# Notebook: a nanobody against thioredoxin

Target, thioredoxin from the Terrabacteria group (possibly one domain of the full sequence): MEKEISSYEEFKEEIKEGTVLVDFYAIWCGPCQMLSPIIEEIANEHPEIKVLRVNTDKVQEAAAAYNIYSIPTLLYFKDGNLVDQSVGYRPKNSILAFLKIK

Starting binder, a nanobody, numbered sequentially along the chain: QVQLVESGGGLVQAGGSLRLSCAASGSVGGIYVMGWYRQAPGKQREVVATSINGDTIEYADSVKGRFTISRDNDKNTVDLQMNNLKPEDTADYYCRAYRLVNGDIFVSYWGQGTQVTVSS

This is the structural model for those sequences.
Amino acid sequence: MEKEISSYEEFKEEIKEGTVLVDFYAIWCGPCQMLSPIIEEIANEHPEIKVLRVNTDKVQEAAAAYNIYSIPTLLYFKDGNLVDQSVGYRPKNSILAFLKIK
Amino acid sequence: QVQLVESGGGLVQAGGSLRLSCAASGSVGGIYVMGWYRQAPGKQREVVATSINGDTIEYADSVKGRFTISRDNDKNTVDLQMNNLKPEDTADYYCRAYRLVNGDIFVSYWGQGTQVTVSS
């Protein structure tokens, strides 16, 4: 289940607990648009993963806080701790490996 | 790598005008998005105006009708014409560019910024 983040305060609250995947994007970004349906599939198949979407043009504080200079960028959190980061478009099986899903 | 150099900032009276300019150099091939951001003292950096591929332009609500972004893709420059300036427009103004790399990543670059002060 995907959630669009509307503020940095909301972002901070949503990453505190559980397994969280964050998709930093911009509306005009072609590679981000290609990645979006893959992330949606994963969100539907793995309800234990909280999926957040962050528009970097609207919620710049979150992007700045994690030094997001490139899009698309995926951040992977476990219980409030950043575990890993992935930059650029990648196919579904690569993203599943990044999330440690076997 | 891309270098961005801003110019045109300064002190201006409320109701006045300034024109900011930003020139990109270095590996400028593939620059797709250029835009202006600003950061007022004690506040978060916010988008002001964005030129996407030269054809699509977006403005923050607070500047619509007063600011105009223009872009010269041959020179890799982006300008911001700021009219009817208000004290709340006082900020450091930053140029930003996004370059498409390998068709799958947009990498962004920032200029060092130029200060605009609007006195009442």

Every structure and every binding outcome below is computed; none has been measured.

## CDR3, from Tyr98 to Val107

The first variant carries Y98M + V107Y, two substitutions in the binder's CDR3 loop. Following Y98M + V107Y, this binder is predicted to bind the target more weakly. In the baseline, Tyr98 lies against the target's Trp28 and Ile71, while Val107 only grazes Tyr69 and Ser70. Met98 keeps both of its partners and Tyr107 now rests on Ser70. Elsewhere, the binder's Arg96 gains a salt bridge with the target's Asp57, and Leu100 gains contact with Pro31. Against that, the side chain of Ser108 loses its hydrogen bond to the backbone of Tyr69. A plausible reason for the weaker result is that methionine gives up the aromatic ring that faces Trp28, but V107Y changes at the same time and the two effects can't be separated. The baseline stays as it was.

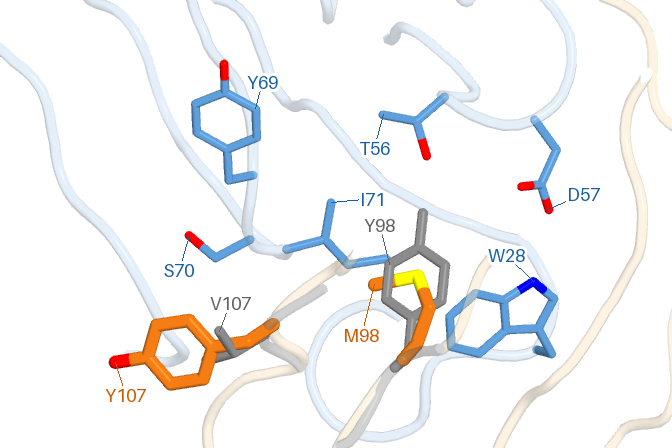
Close-up of Y98M + V107Y, with the old side chains gray, the new ones orange and target residues including Trp28, Asp57, Ser70 and Ile71 blue. Throughout, dashed lines are the polar contacts of just the one model drawn; some don't hold up in repeat predictions, and the text doesn't count them.

The next variant returns to the starting binder and changes two other CDR3 positions. Record — substitution set R96S + D104G; standing against the baseline: predicted to match it, near enough. Arg96 makes only a marginal contact with the target's Ile68, and Ser96 makes no lasting one. Asp104 pairs backbone to backbone with the target's Tyr89 through a hydrogen bond; Gly104 loses that bond and sits loosely near Pro31, Ile71 and Pro72. The contacts don't explain why losing a hydrogen bond costs so little. Perhaps the charged side chain of Asp104 was adding little beside Tyr89, so that removing it offsets part of the loss. The variant is not carried forward.

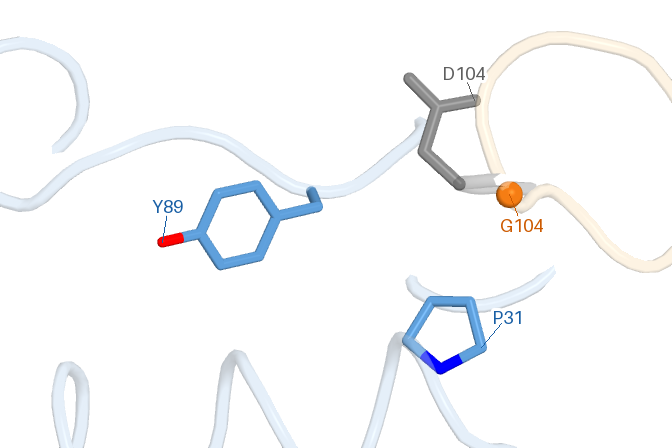
Close-up of D104G, with the target's Pro31 and Tyr89 drawn.

Phe106, near the end of CDR3, is the next position, and the substitution is made alone. Logged F106V. Predicted affinity for the target: worsened. In the baseline, the Phe106 ring lies against the target's Trp28, Cys29 and Pro31, while its backbone hydrogen-bonds with the backbone of Ile71. Val106 keeps that backbone bond and still touches Trp28 and Pro31, with Ile71 added, but contact with Cys29 goes. Leu100 gains contact with Pro31, and Tyr98 loses its contact with Ile71. Valine is much smaller than phenylalanine, so it probably fills less of the space beside these residues. The baseline keeps Phe106.

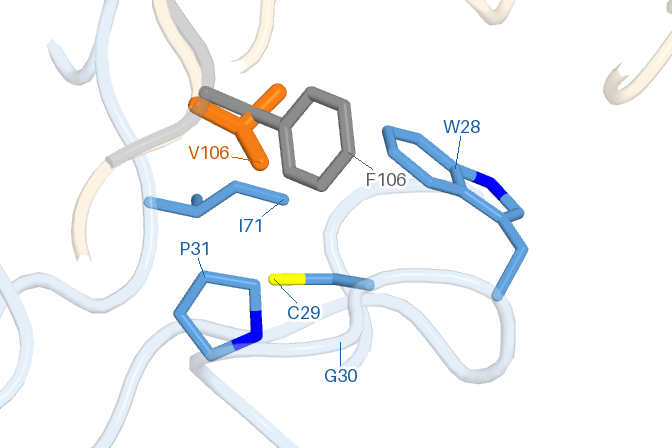
Close-up of F106V, with the target's Trp28, Cys29, Gly30, Pro31 and Ile71 drawn.

Two residues on the Pro31 side of CDR3 change together in L100I + G103S. Introducing L100I + G103S into the binder leaves its predicted affinity for the target about unchanged. Leu100 and Gly103 each touch the target's Pro31 only lightly in the baseline. Ile100 loses even that, and Ser103 stays as marginal as the glycine was. With so little contact at either position beforehand, there was probably little to lose. The variant is level with the baseline, not ahead of it, so it is set aside.

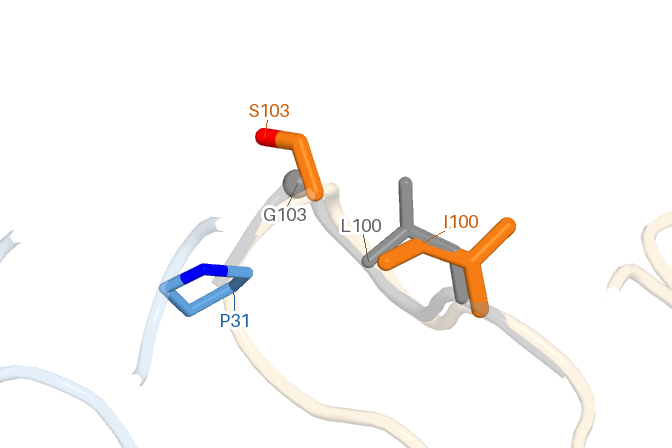
Close-up of L100I + G103S, with the target's Pro31 drawn.

## CDR2, at Ile52

Ile52 sits in CDR2, where its side chain lies against the target's Trp28. The single substitution here is I52Y. Status of I52Y: predicted affinity diminished versus the baseline. Tyr52 still lies against Trp28, and no other contact is seen to change, so the contact pattern doesn't account for the loss. Size is a reasonable suspect: tyrosine is bulkier than isoleucine and may be harder to accommodate at this position. The baseline retains Ile52.

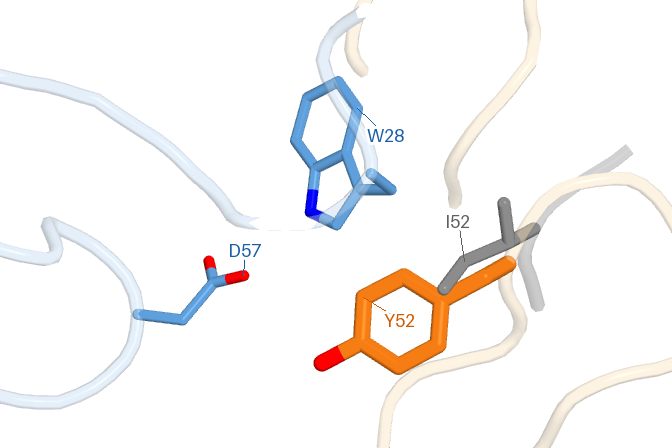
Close-up of I52Y, with the target's Trp28 and Asp57 drawn.

## CDR3 again, facing Tyr89 and Ser70

Position 104 returns, this time as a single substitution, D104L. Versus the baseline, the D104L variant is probably the stronger binder, according to the model. Asp104 meets the target's Tyr89 only through the hydrogen bond between their backbones. Leu104 keeps that bond and adds side-chain contact with Tyr89. The likely reason is simple: a greasy side chain suits the face of an aromatic residue better than a charged one does. D104L is carried forward, and the baseline now has Leu104.

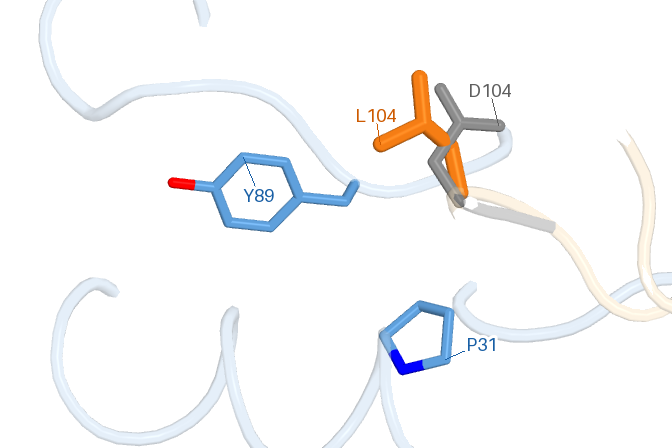
Close-up of D104L, with the target's Pro31 and Tyr89 drawn.

On this new baseline, Y98W + I105E changes two more CDR3 residues. Following Y98W + I105E, this binder is predicted to bind the target more strongly. Trp98 covers the same two target residues as Tyr98 did, Trp28 and Ile71. At the other position the chemistry changes entirely: Ile105 lies against the target's Val87 and Gly88, whereas Glu105 leaves them and hydrogen-bonds to Ser70. The larger aromatic surface of tryptophan may help against Trp28, and a polar partner for Ser70 may help too, but no variant separates the two substitutions. Both are carried forward.

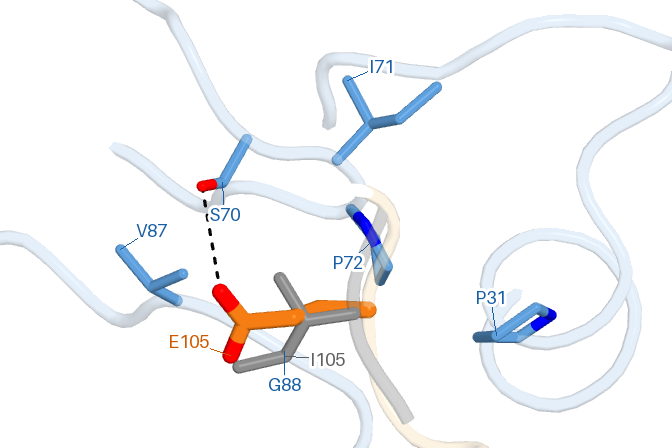
Close-up of I105E, with target residues including Ser70, Ile71, Val87 and Gly88 drawn.

## CDR1 and CDR2 around Trp28

Val33 in CDR1 and Ile52 in CDR2 both rest against the target's Trp28, and the next variant changes both. Record — substitution set V33K + I52L; standing against the baseline: predicted to outperform it. Lys33 still touches Trp28 and adds a salt bridge with the target's Asp57. Leu52 keeps the contact with Trp28. Around them, the binder's Tyr32 gains contact with Trp28, and Val47, a framework residue, gains contact with Gln60. There are losses as well: the hydrogen bonds from Tyr37 to Asp57, from Arg96 to Gln60 and from Glu105 to Ser70. The clearest reason for a net gain is charge, with a positive lysine placed beside a negative aspartate, though the share owed to I52L is unknown. Both substitutions join the baseline.

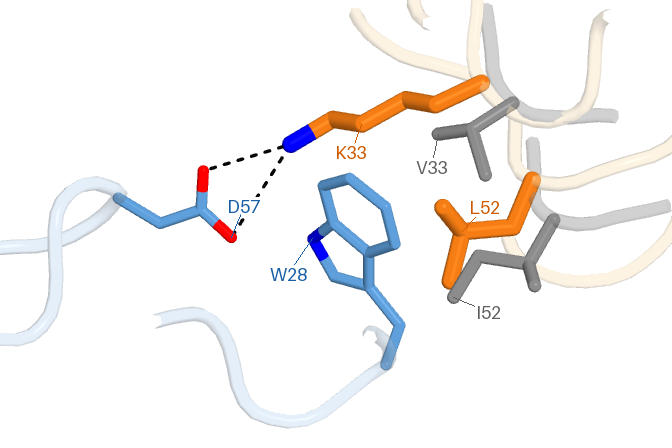
Close-up of V33K + I52L, with the target's Trp28 and Asp57 drawn.

Now L52F + L100F puts an aromatic ring at one CDR2 position and one CDR3 position. Logged L52F + L100F. Predicted affinity for the target: much worsened. In the current baseline, Leu52 lies against the target's Trp28 and Leu100 against Pro31. Phe52 and Phe100 keep those same partners, and the only listed loss is the contact between the binder's Val47 and Gln60. That seems too small to explain so large a drop. The added bulk may strain the fit, as it may have with I52Y, but which phenylalanine does the harm can't be told. The baseline keeps both leucines.

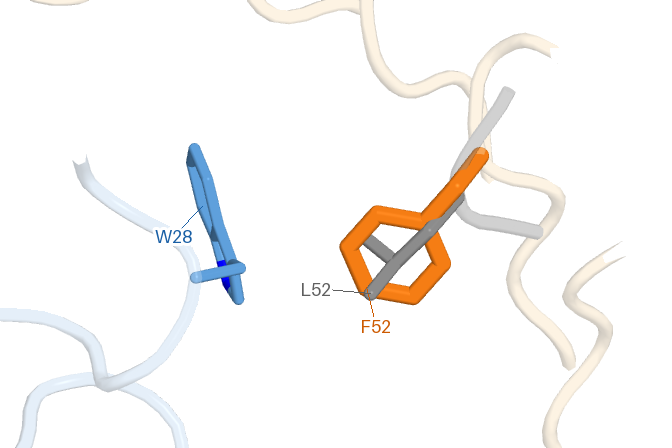
Close-up of L52F, with the target's Trp28 drawn.

## CDR3, from Trp98 to Val107

Phe106 is tested again in the improved baseline, alone, as F106L. Introducing F106L into the binder decreases its predicted affinity for the target. Leu106 keeps the backbone hydrogen bond with the target's Ile71 and the contacts with Trp28 and Cys29, but no longer reaches Pro31. Other contacts go too: the salt bridge between Lys33 and Asp57, the contact between Val47 and Gln60, and the hydrogen bond from the Ser108 side chain to the backbone of Tyr69. Glu105 regains its hydrogen bond to Ser70. As with F106V, the likely fault is a smaller side chain without a ring. Phe106 stays.

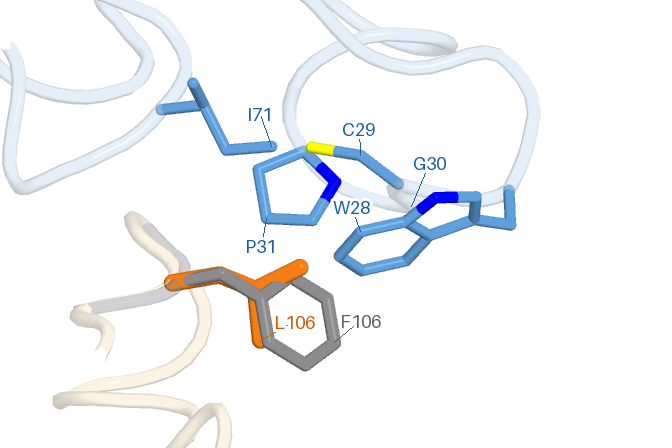
Close-up of F106L, with the target's Trp28, Cys29, Gly30, Pro31 and Ile71 drawn.

The next variant, F106Y + V107S, keeps a ring at position 106 and also changes its neighbor. Status of F106Y + V107S: predicted affinity far below the baseline. The model no longer places this binder on the target with any confidence, so the new contacts can't be read. What is at stake is clear from the baseline, where Phe106 covers Trp28, Cys29 and Pro31, while Val107 only skims Tyr69 and Ser70. Tyrosine adds a polar hydroxyl to a ring that sits among largely nonpolar neighbors, which may be unwelcome. V107S could contribute as well. Neither substitution is kept.

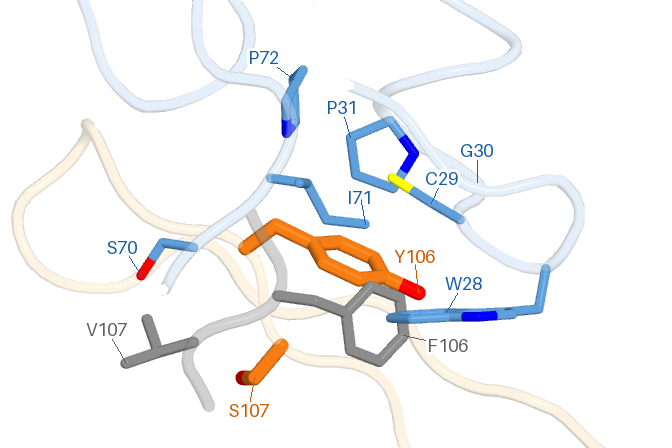
Close-up of F106Y + V107S, with target residues including Trp28, Cys29, Pro31 and Ser70 drawn.

W98V then tests position 98 by itself. Versus the baseline, the W98V variant is probably the weaker binder, and by a wide predicted margin. Trp98 lies against the target's Trp28 and Ile71; with Val98, the modelled complex has no dependable arrangement, so no replacement contacts can be described. Valine is small and has no aromatic ring, and it probably can't cover the surface that tryptophan does. The baseline keeps Trp98.

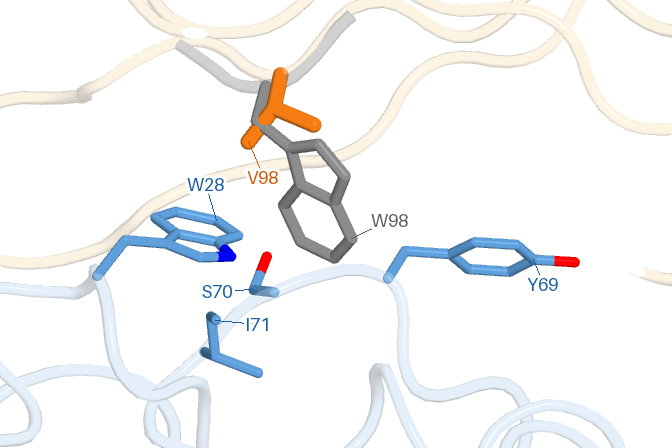
Close-up of W98V, with the target's Trp28, Tyr69, Ser70 and Ile71 drawn.

## CDR1, at Tyr32

Tyr32 in CDR1 touches the target's Trp28 in the current baseline. The variant Y32M + G103S changes it along with Gly103 in CDR3. Following Y32M + G103S, this binder is predicted to bind the target more weakly. Met32 still touches Trp28, and Ser103 is as peripheral to Pro31 as Gly103 was, so the contacts don't show where the loss arises. The missing aromatic ring at position 32 is one candidate. G103S made no clear difference when paired with L100I, but that was in an earlier baseline. The variant is dropped.

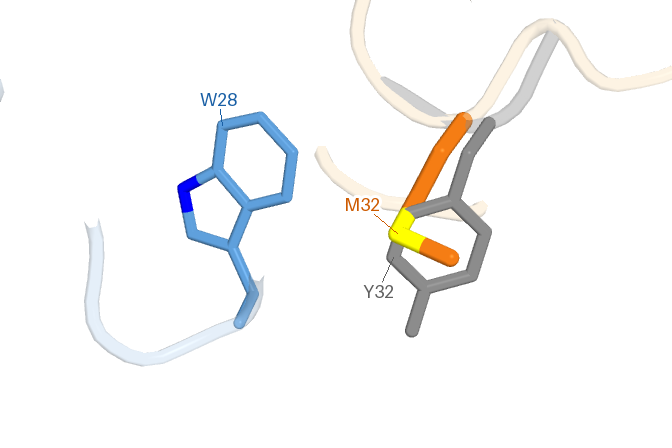
Close-up of Y32M, with the target's Trp28 drawn.

## CDR3 and CDR2 together

L104A + F106I trims two CDR3 side chains at once. Record — substitution set L104A + F106I; standing against the baseline: predicted to underperform it badly. Leu104 holds the target's Tyr89 by side-chain contact and a backbone hydrogen bond, and Phe106 covers Trp28, Cys29 and Pro31 while its backbone bonds with that of Ile71. With both side chains smaller, the model finds no trustworthy placement. Lost nonpolar surface is the likely reason, in a share that can't be divided between the two. The baseline is unchanged.

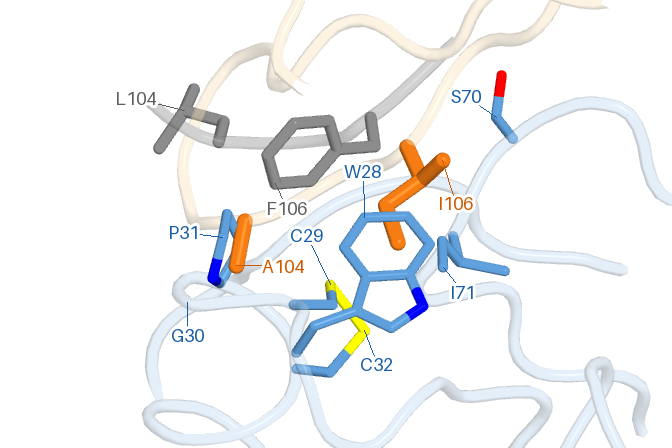
Close-up of L104A + F106I, laid onto the earlier design's pose, with target residues including Trp28, Cys29, Pro31 and Ile71 drawn.

L52W places the largest side chain yet at the CDR2 position, alone. Logged L52W. Predicted affinity for the target: much worsened. Trp52 still lies against the target's Trp28, but its surroundings suffer: Tyr32 loses Trp28, Lys33 loses its salt bridge with Asp57, and Val47 loses Gln60. Glu105 regains a hydrogen bond to Ser70, which evidently doesn't compensate in the model. Tryptophan is probably too bulky here, crowding out neighboring contacts. Leu52 stays.

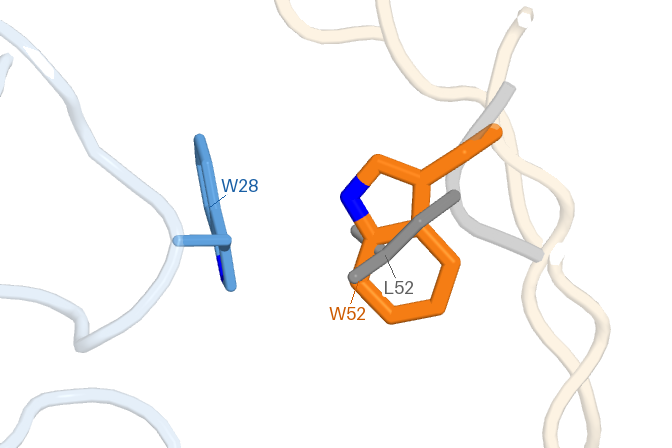
Close-up of L52W, with the target's Trp28 drawn.

L52I + F106V combines the starting residue at position 52 with valine at position 106. Introducing L52I + F106V into the binder greatly decreases its predicted affinity for the target. Ile52 still touches Trp28, and Val106 keeps every listed partner of Phe106: Trp28, Cys29, Pro31 and the backbone of Ile71. The losses lie nearby, in the salt bridge from Lys33 to Asp57 and the contact of Val47 with Gln60, while Glu105 again bonds to Ser70. The smaller side chain at 106 is a likely contributor, since F106V alone was also predicted to weaken the starting binder. The part played by L52I stays open, and neither substitution is kept.

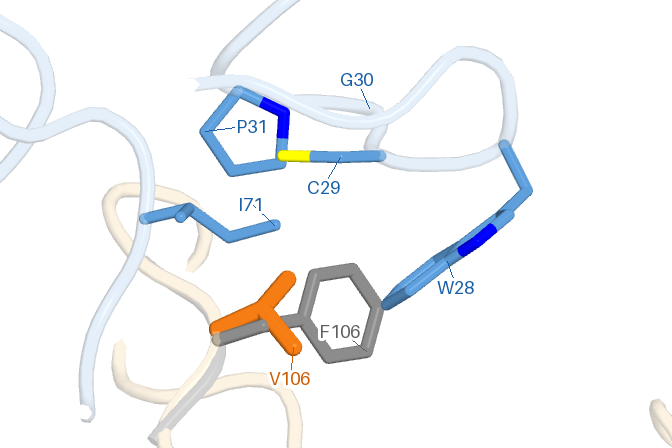
Close-up of F106V, with the target's Trp28, Cys29, Gly30, Pro31 and Ile71 drawn.

L104Y + V107Y puts two tyrosines into CDR3. Status of L104Y + V107Y: predicted affinity greatly diminished versus the baseline. The whole binder shifts in the model. Tyr104 loses both the backbone hydrogen bond and the side-chain contact that Leu104 has with the target's Tyr89, Tyr107 finds no lasting partner, and Val47 leaves Gln60. Two bulky, partly polar side chains may not fit where leucine and valine do, but the pair can't be untangled. The baseline stands.

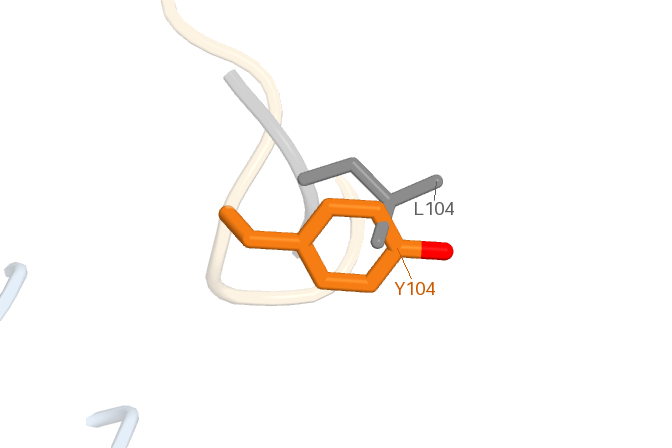
Close-up of L104Y, with the old binder laid onto the new pose and no target residue close enough to be drawn.

## The whole interface

The best design overall is the baseline that emerged from V33K + I52L. It carries V33K, I52L, Y98W, D104L and I105E, and is predicted to bind far more strongly than the starting binder.

Final binder: QVQLVESGGGLVQAGGSLRLSCAASGSVGGIYKMGWYRQAPGKQREVVATSLNGDTIEYADSVKGRFTISRDNDKNTVDLQMNNLKPEDTADYYCRAWRLVNGLEFVSYWGQGTQVTVSS

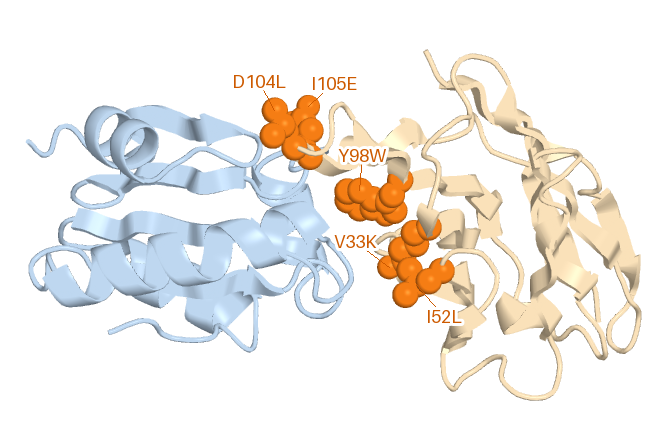
The whole final complex, with the target pale blue, the binder pale orange and the side chains that differ from the start shown as orange spheres.

## What this target wants from a binder

The predictions favor a binder built around the target's Trp28, which belongs to thioredoxin's well-known Trp-Cys-Gly-Pro-Cys active-site motif. Position 98 wants a large aromatic side chain: valine alone is predicted to be very costly, and methionine appears in a weaker pair. Position 106 wants phenylalanine. Valine and leucine each weaken the predicted binding on their own, and tyrosine and isoleucine fare badly in pairs.

Position 52 wants a mid-sized aliphatic side chain. Tyrosine and tryptophan are each unfavorable alone, and phenylalanine is in a poor pair; leucine arrives with V33K, so its edge over isoleucine is unproven. At position 33, lysine can meet both Trp28 and the negative Asp57, though its benefit is likewise not isolated. Tyr32 is worth keeping, with some doubt, because its only replacement was tested alongside G103S.

Near Tyr89, position 104 favors leucine over aspartate, the one gain here that comes from a single substitution. Alanine and tyrosine appear there only in failing pairs. Glu105 came in with Y98W, and its hydrogen bond to Ser70 comes and goes, so it is weak evidence for a rule. Ser108, never varied, holds Tyr69 through both its backbone and its side chain, and is sensibly left alone. Above all, the predictions advise against shrinking the side chains at 98 and 106 or crowding position 52.